Designing an antibody Fv against Gp42 from Mycobacterium avium

The Gp42 target sequence: MCRPTLCWNADNVAMLMEFRDIRNRAALAKAINWPRTTVYRSFNEDWSGRVRMEVLVAMSVTFDVPIGWLVLDPQER

The starting Fv, with each chain numbered sequentially: VH: EVQLVESGGGLVQPGGSLRLSCAASGFTLSSYVMHWVRQAPGKGLEWVASIKVKSGRTSYADSVKGRFTISADTSKNTAYLQMNSLRAEDTAVYYCARLEPIFSPRGTPFFLLLYWGQGTLVTVSS VL: DIQMTQSPSSLSASVGDRVTITCRASQSIYDFLAWYQQKPGKAPKLLIYSASTLQSGVPSRFSGSRSGTDFTLTISSLQPEDFATYYCQQYFNFFRLTFGQGTKVEIK

Modelled complex:
Amino acid sequence: MCRPTLCWNADNVAMLMEFRDIRNRAALAKAINWPRTTVYRSFNEDWSGRVRMEVLVAMSVTFDVPIGWLVLDPQER
Amino acid sequence: EVQLVESGGGLVQPGGSLRLSCAASGFTLSSYVMHWVRQAPGKGLEWVASIKVKSGRTSYADSVKGRFTISADTSKNTAYLQMNSLRAEDTAVYYCARLEPIFSPRGTPFFLLLYWGQGTLVTVSS
Amino acid sequence: DIQMTQSPSSLSASVGDRVTITCRASQSIYDFLAWYQQKPGKAPKLLIYSASTLQSGVPSRFSGSRSGTDFTLTISSLQPEDFATYYCQQYFNFFRLTFGQGTKVEIK
């Protein structure tokens, strides 16, 4: 459930993860150099969830993708 | 050389079924996302279905959901579109296309349809 | 879904004319916009990606630009081989693609 907060674009994140051969959230935590607990709070297993800013920045920097591509725009329907 | 060849089109009655094939050569299908895109006579392009071949994950346009099934057989390097409960509005040339994951210098992903097949005509008519 | 509104649906032009085709996205798609050319009986051919980047082998008379959610394909000096139908296509959502309705460019 994505309330009026920023949520991950699960489809785009999942494609990025598969392209970069990142199989699960533990592997993501290692790749972006953040604790597993931080990543697990932000991501469900299907790459949905609420965006945590530190994770968003780490993903954008680590994978060299724009932050807008990783998230759902709360104003768009 | 990358090539996609569609086959399996033809004339079918409303309510009928047809299976389209997209034979790939010059690359290994398992590494890609494949799309089916159709074009009704004299009309524009309409995306139909996608499959991420490695995972088996699929997506469908609302107009075909529940009636069409996209699949792939990596041993034959071929993608398929199973079309059931066909309607007159499904009449079109059906193209398969390979999604190209191109990343910019900043790493921005571009997912483009660079390689297309020649198309196969499906006619749904009583 | 992300809707792409393309205009005009058709236009007539003479060789040498400057031709402009527009596409509007129903939401921000950044630069995740491609332009395709399609001739009768042929599959679409990629012309431009990332809103403004020419695909290899595409003549420099083709150009693309973006202003917010408005995208423009321009042919600076129309040639006989440019009479075709042109489509925009968003790939912001790579798993649910959408195309504009198409613009047929005809000989005047």

All structures and binding outcomes here are computed predictions, not assay results.

According to the prediction, the first mutation, light Phe94 to Leu, makes the binder better at holding the target. The phenylalanine lies against target Asp11, Asn12 and Met15, while the leucine keeps Met15 and reaches Trp69. The pose shifts: heavy Pro109 leaves target Trp69, but heavy Gly107 and Thr108 gain hydrogen bonds to target Arg20 and Asp64. The smaller side chain may let the Fv settle more comfortably. Leu94 is carried forward.

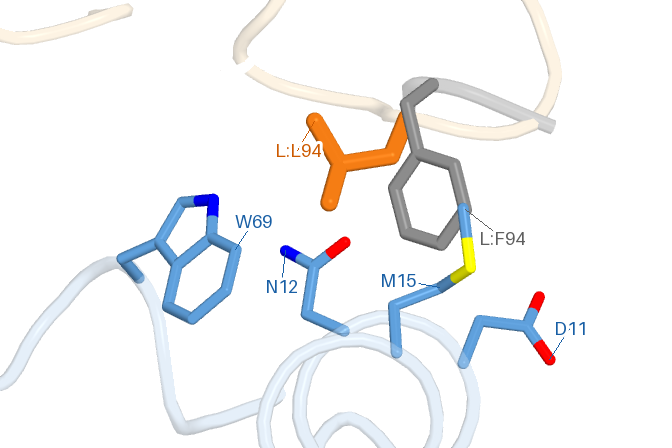
Light Phe94 (gray) to Leu (orange), with target Asp11, Asn12, Met15 and Trp69 in blue. These views use one predicted model apiece and draw its polar contacts as dashes; the text counts only contacts that most of the models share.

Engineered together into the best design so far, heavy Ser31 to Tyr, Leu99 to Phe, Gly107 to Tyr and Pro109 to Trp loosen predicted binding. No reliable pose emerges. All four add bulk near the target, so crowding is plausible, but none can be blamed individually.

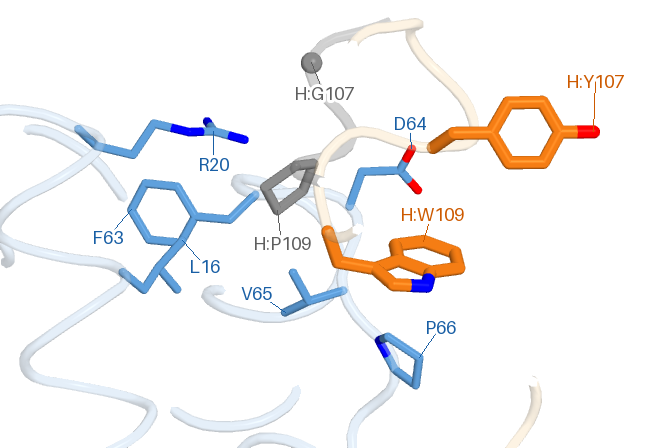
Heavy Pro109 to Trp and Gly107 to Tyr, with target Leu16, Arg20, Asp64 and Val65.

Heavy Gly107 to Thr is predicted to render the binder less potent, again without a dependable pose. This CDR-H3 glycine hydrogen-bonds to target Arg20 through its backbone. Glycine allows turns that other residues resist, and the loop may need one here.

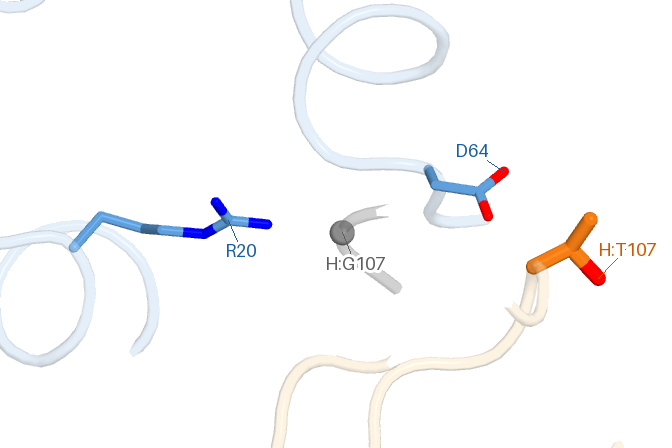
Heavy Gly107 to Thr, laid onto the earlier pose, with target Arg20 and Asp64.

In the prediction, heavy Thr108 to Pro makes the binder worse at holding the target. Threonine hydrogen-bonds to target Asp64, whereas proline has no donor and rests against Val65 instead. The salt bridge from heavy Arg106 to Asp64 also disappears, suggesting a wider disturbance of the loop.

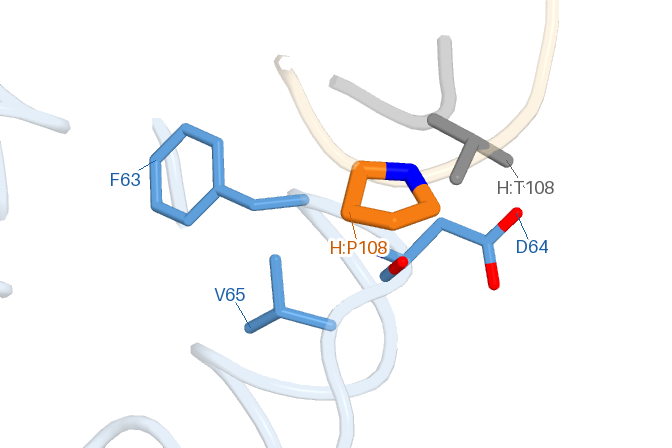
Heavy Thr108 to Pro, with target Phe63, Asp64 and Val65.

Combining heavy Arg57 to Leu, Phe103 to Leu and Phe111 to Met with light Tyr30 to Thr greatly loosens predicted binding. The variant gives up a charge that pairs with target Asp11 and three rings that cover Arg20, Phe19, Trp69, Pro66 and Gly68. It cannot be placed with confidence, and the four effects cannot be separated.

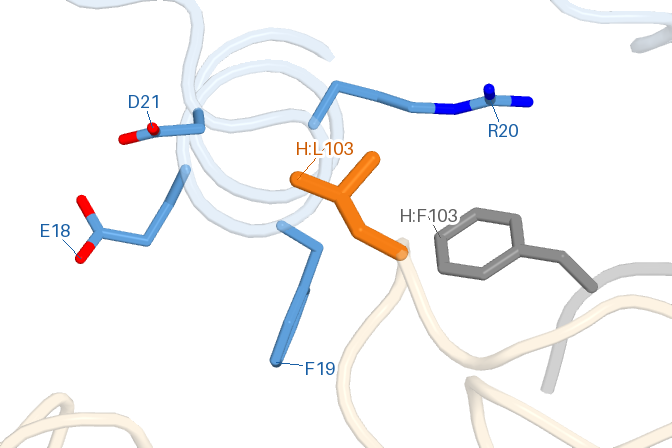
Heavy Phe103 to Leu, laid onto the earlier pose, with target Glu18, Phe19, Arg20 and Asp21.

Heavy Arg106 to Asn is expected to render the binder less potent. Asparagine still touches target Asp64, but being neutral, it cannot keep arginine's salt bridge. A new hydrogen bond from heavy Thr108 to the Asp64 backbone apparently does not compensate.

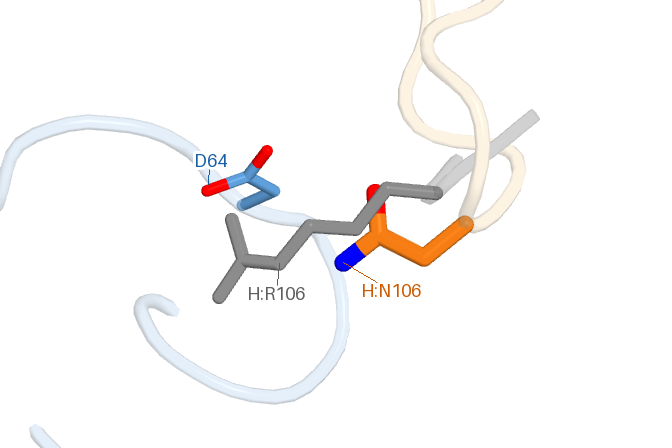
Heavy Arg106 to Asn, with target Asp64.

By the prediction, heavy Thr108 to Val weakens the hold on the target. Valine has threonine's shape without its hydroxyl, and only grazes target Asp64 and Val65. The Arg106 salt bridge and Gly107 hydrogen bond on the same loop vanish too. Together with the proline result, this suggests that the hydroxyl helps anchor CDR-H3.

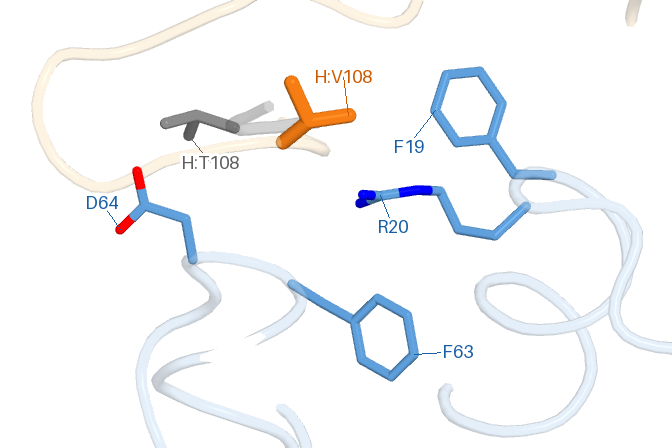
Heavy Thr108 to Val, with target Phe19, Arg20, Phe63 and Asp64.

Introduced into the best design so far, heavy Phe110 to His tightens predicted binding. Neither residue contacts the target consistently, so direct contacts do not explain the gain. Nearby heavy Thr108 trades packing against target Asp64 for a hydrogen bond to its backbone, perhaps reflecting an adjusted loop. His110 is carried forward.

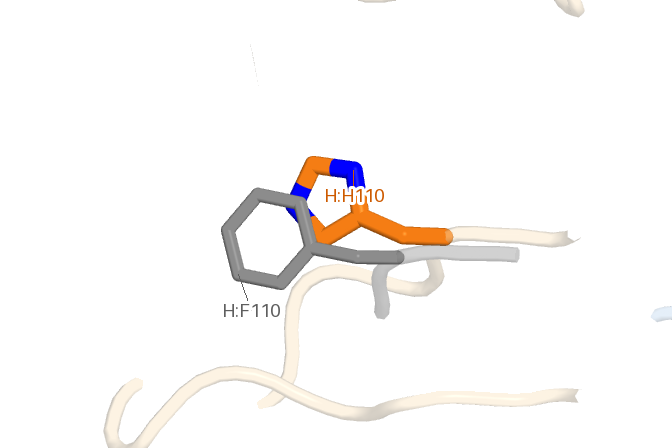
Heavy Phe110 to His, with no target residue close enough to be drawn.

Light Phe32 to Tyr is modelled as rendering the binder less potent. Both rings sit against target Pro66 and Trp69, but heavy Thr108 loses its bond to the Asp64 backbone and light Phe95 leaves target Met15. The added hydroxyl may nudge the fit out of place.

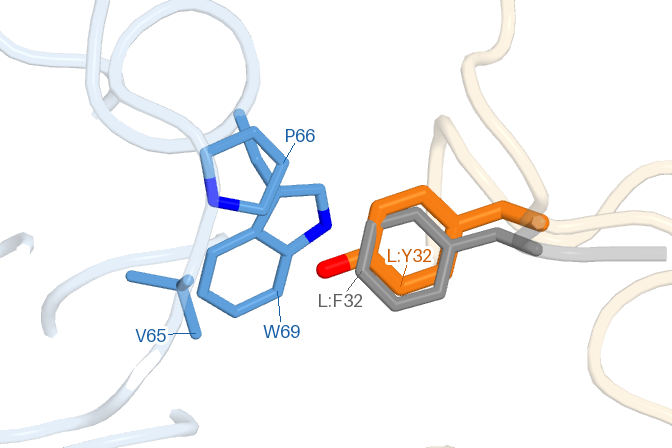
Light Phe32 to Tyr, with target Val65, Pro66 and Trp69.

According to the prediction, heavy Arg57 to Ser leaves the binder about as good at holding the target. The salt bridge to target Asp11 goes, and serine makes no lasting contact. Water competes for charged groups, so such a pair can be worth little. Arg57 stays, as the variant offers no clear gain.

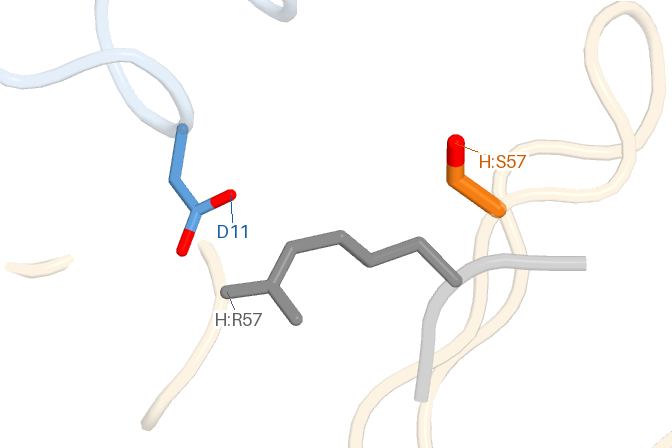
Heavy Arg57 to Ser, with target Asp11.

Built into the best design so far, light Phe92 to His loosens predicted binding. The backbone hydrogen bonds to target Asn12 and Trp69 survive, as does packing against Trp69, but the smaller, more polar ring no longer covers Gly68. That lost cover probably outweighs a new hydrogen bond from light Tyr30 to the Gly68 backbone.

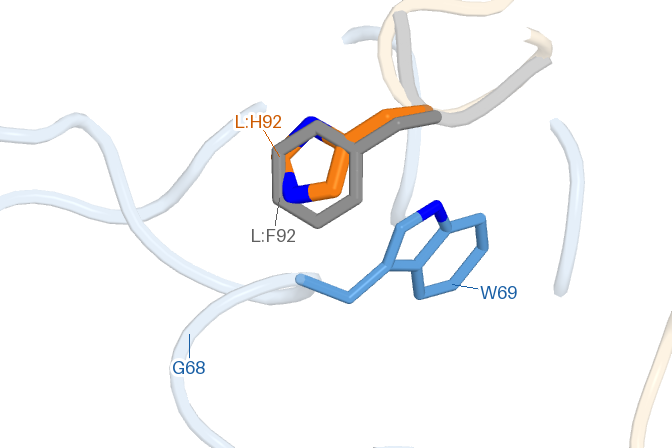
Light Phe92 to His, with target Gly68 and Trp69.

Heavy Phe111 to Ile is predicted to render the binder far less potent. Phenylalanine spans target Met15, Phe19 and Trp69, while isoleucine reaches only Met15, and heavy Thr108 loses a hydrogen bond to target Asp64. Being hydrophobic is apparently not enough: this site seems to need a broad ring that meets both target aromatics.

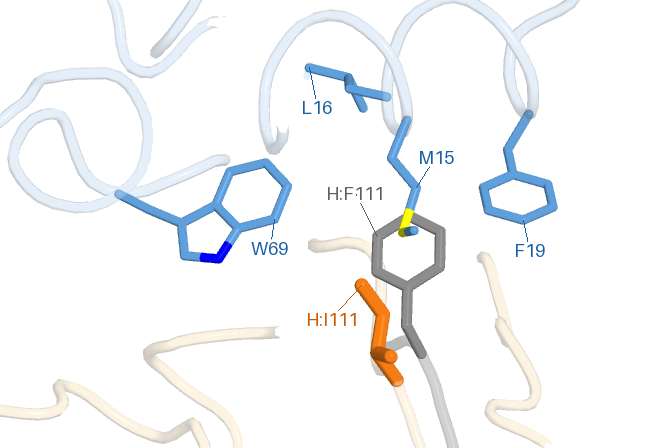
Heavy Phe111 to Ile, with target Met15, Leu16, Phe19 and Trp69.

In the prediction, heavy Ser55 to Arg makes the binder no better or worse at holding the target. Neither side chain finds a steady partner from this CDR-H2 position, which fits the flat outcome. The mutation is not kept.

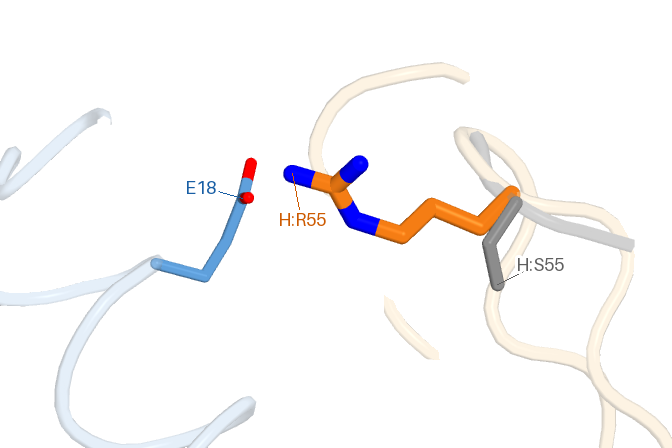
Heavy Ser55 to Arg, with target Glu18.

Placed in the best design so far, heavy Pro109 to Glu sharply loosens predicted binding and leaves the pose uncertain. Proline nestles against target Leu16 and Val65. Glutamate likely forces a charge into this nonpolar spot while removing proline's stiffening of the loop.

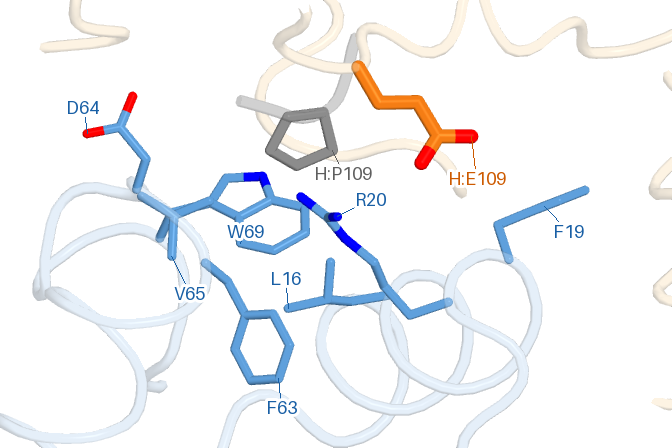
Heavy Pro109 to Glu, laid onto the earlier pose, with target Leu16, Phe19, Asp64 and Val65.

Together, heavy Lys52 to Trp, Val53 to Pro, Ser55 to Arg and Phe103 to Glu are expected to render the binder more potent. Trp52 gives up lysine's salt bridge to target Glu18 but extends its packing from Met15 and Glu18 to Ala14. Position 53 stays out of contact. Arg55 now pairs with target Asp11, touches Ala14 and hydrogen-bonds to the Asp46 backbone. Glu103 swaps packing against target Phe19 and Arg20 for a salt bridge to Arg20, while heavy Arg106 lets go of Asp64. Arg55 changed little alone, so its new contacts probably depend on its companions. No single mutation can take the credit, and all four are carried forward.

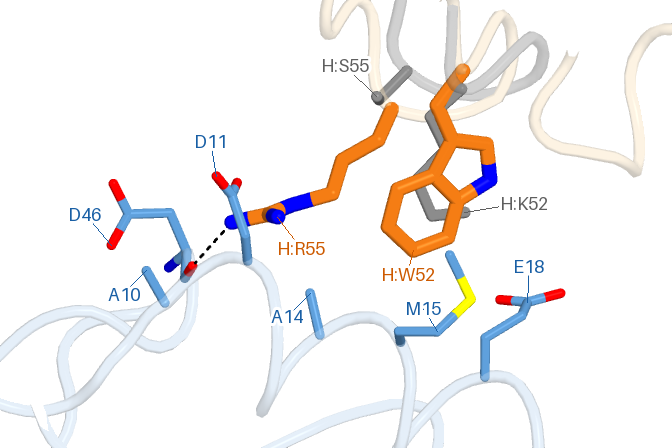
Heavy Lys52 to Trp and Ser55 to Arg, with target Asp11, Ala14, Met15, Glu18 and Asp46.

According to the prediction, heavy Trp52 to Arg, Arg55 to Glu, Pro109 to Val and Phe111 to Asp together make the binder much worse at holding the target. Arg52 gains a salt bridge to target Glu18 but loses Ala14 and Met15. Glu55 cannot pair with target Asp11, Val109 keeps Phe19 but loses Val65, and Asp111 merely brushes Met15. Given the isoleucine result, losing Phe111 probably contributes, though it is not isolated here.

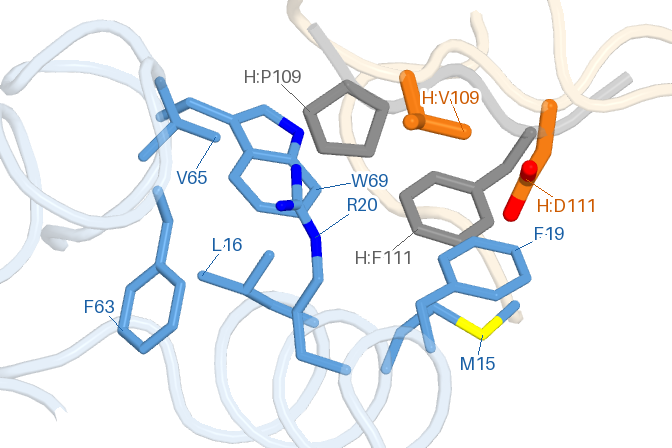
Heavy Pro109 to Val and Phe111 to Asp, with target Met15, Phe19, Val65 and Trp69.

The best design overall carries light Leu94 and heavy Trp52, Pro53, Arg55, Glu103 and His110: VH: EVQLVESGGGLVQPGGSLRLSCAASGFTLSSYVMHWVRQAPGKGLEWVASIWPKRGRTSYADSVKGRFTISADTSKNTAYLQMNSLRAEDTAVYYCARLEPIESPRGTPHFLLLYWGQGTLVTVSS VL: DIQMTQSPSSLSASVGDRVTITCRASQSIYDFLAWYQQKPGKAPKLLIYSASTLQSGVPSRFSGSRSGTDFTLTISSLQPEDFATYYCQQYFNLFRLTFGQGTKVEIK

It is predicted to bind far better than the starting design, with moderate confidence in the modelled interface.

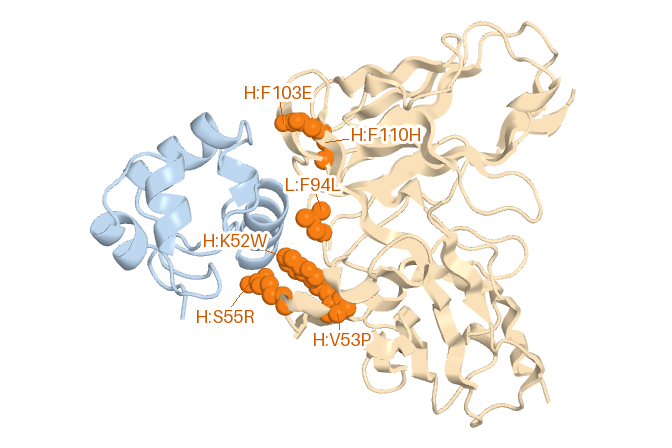
The final complex, with the target pale blue, the binder pale orange and the mutated side chains as orange spheres.

The predictions favor a binder that covers the target's hydrophobic helical surface at Met15, Phe19 and Trp69. Heavy Phe111 spans all three, light Phe32 and Phe92 flank Trp69, and leucine is preferred to phenylalanine at light 94. In CDR-H3, they favor Gly107 for its backbone bond to target Arg20, a hydroxyl at 108 for Asp64, proline at 109 against nonpolar residues, and histidine over phenylalanine at 110.

Around this core, they favor heavy Trp52 over the target helix, Arg55 toward Asp11 and Glu103 toward Arg20, though only as a set with Pro53. Salt bridges vary in value: heavy Arg57 appeared dispensable, while replacing Arg106 was costly when tested. The predictions argue against putting charge into the hydrophobic patch, shrinking the ring at heavy 111, making the rings at light 32 and 92 more polar, or adding bulk at heavy 107.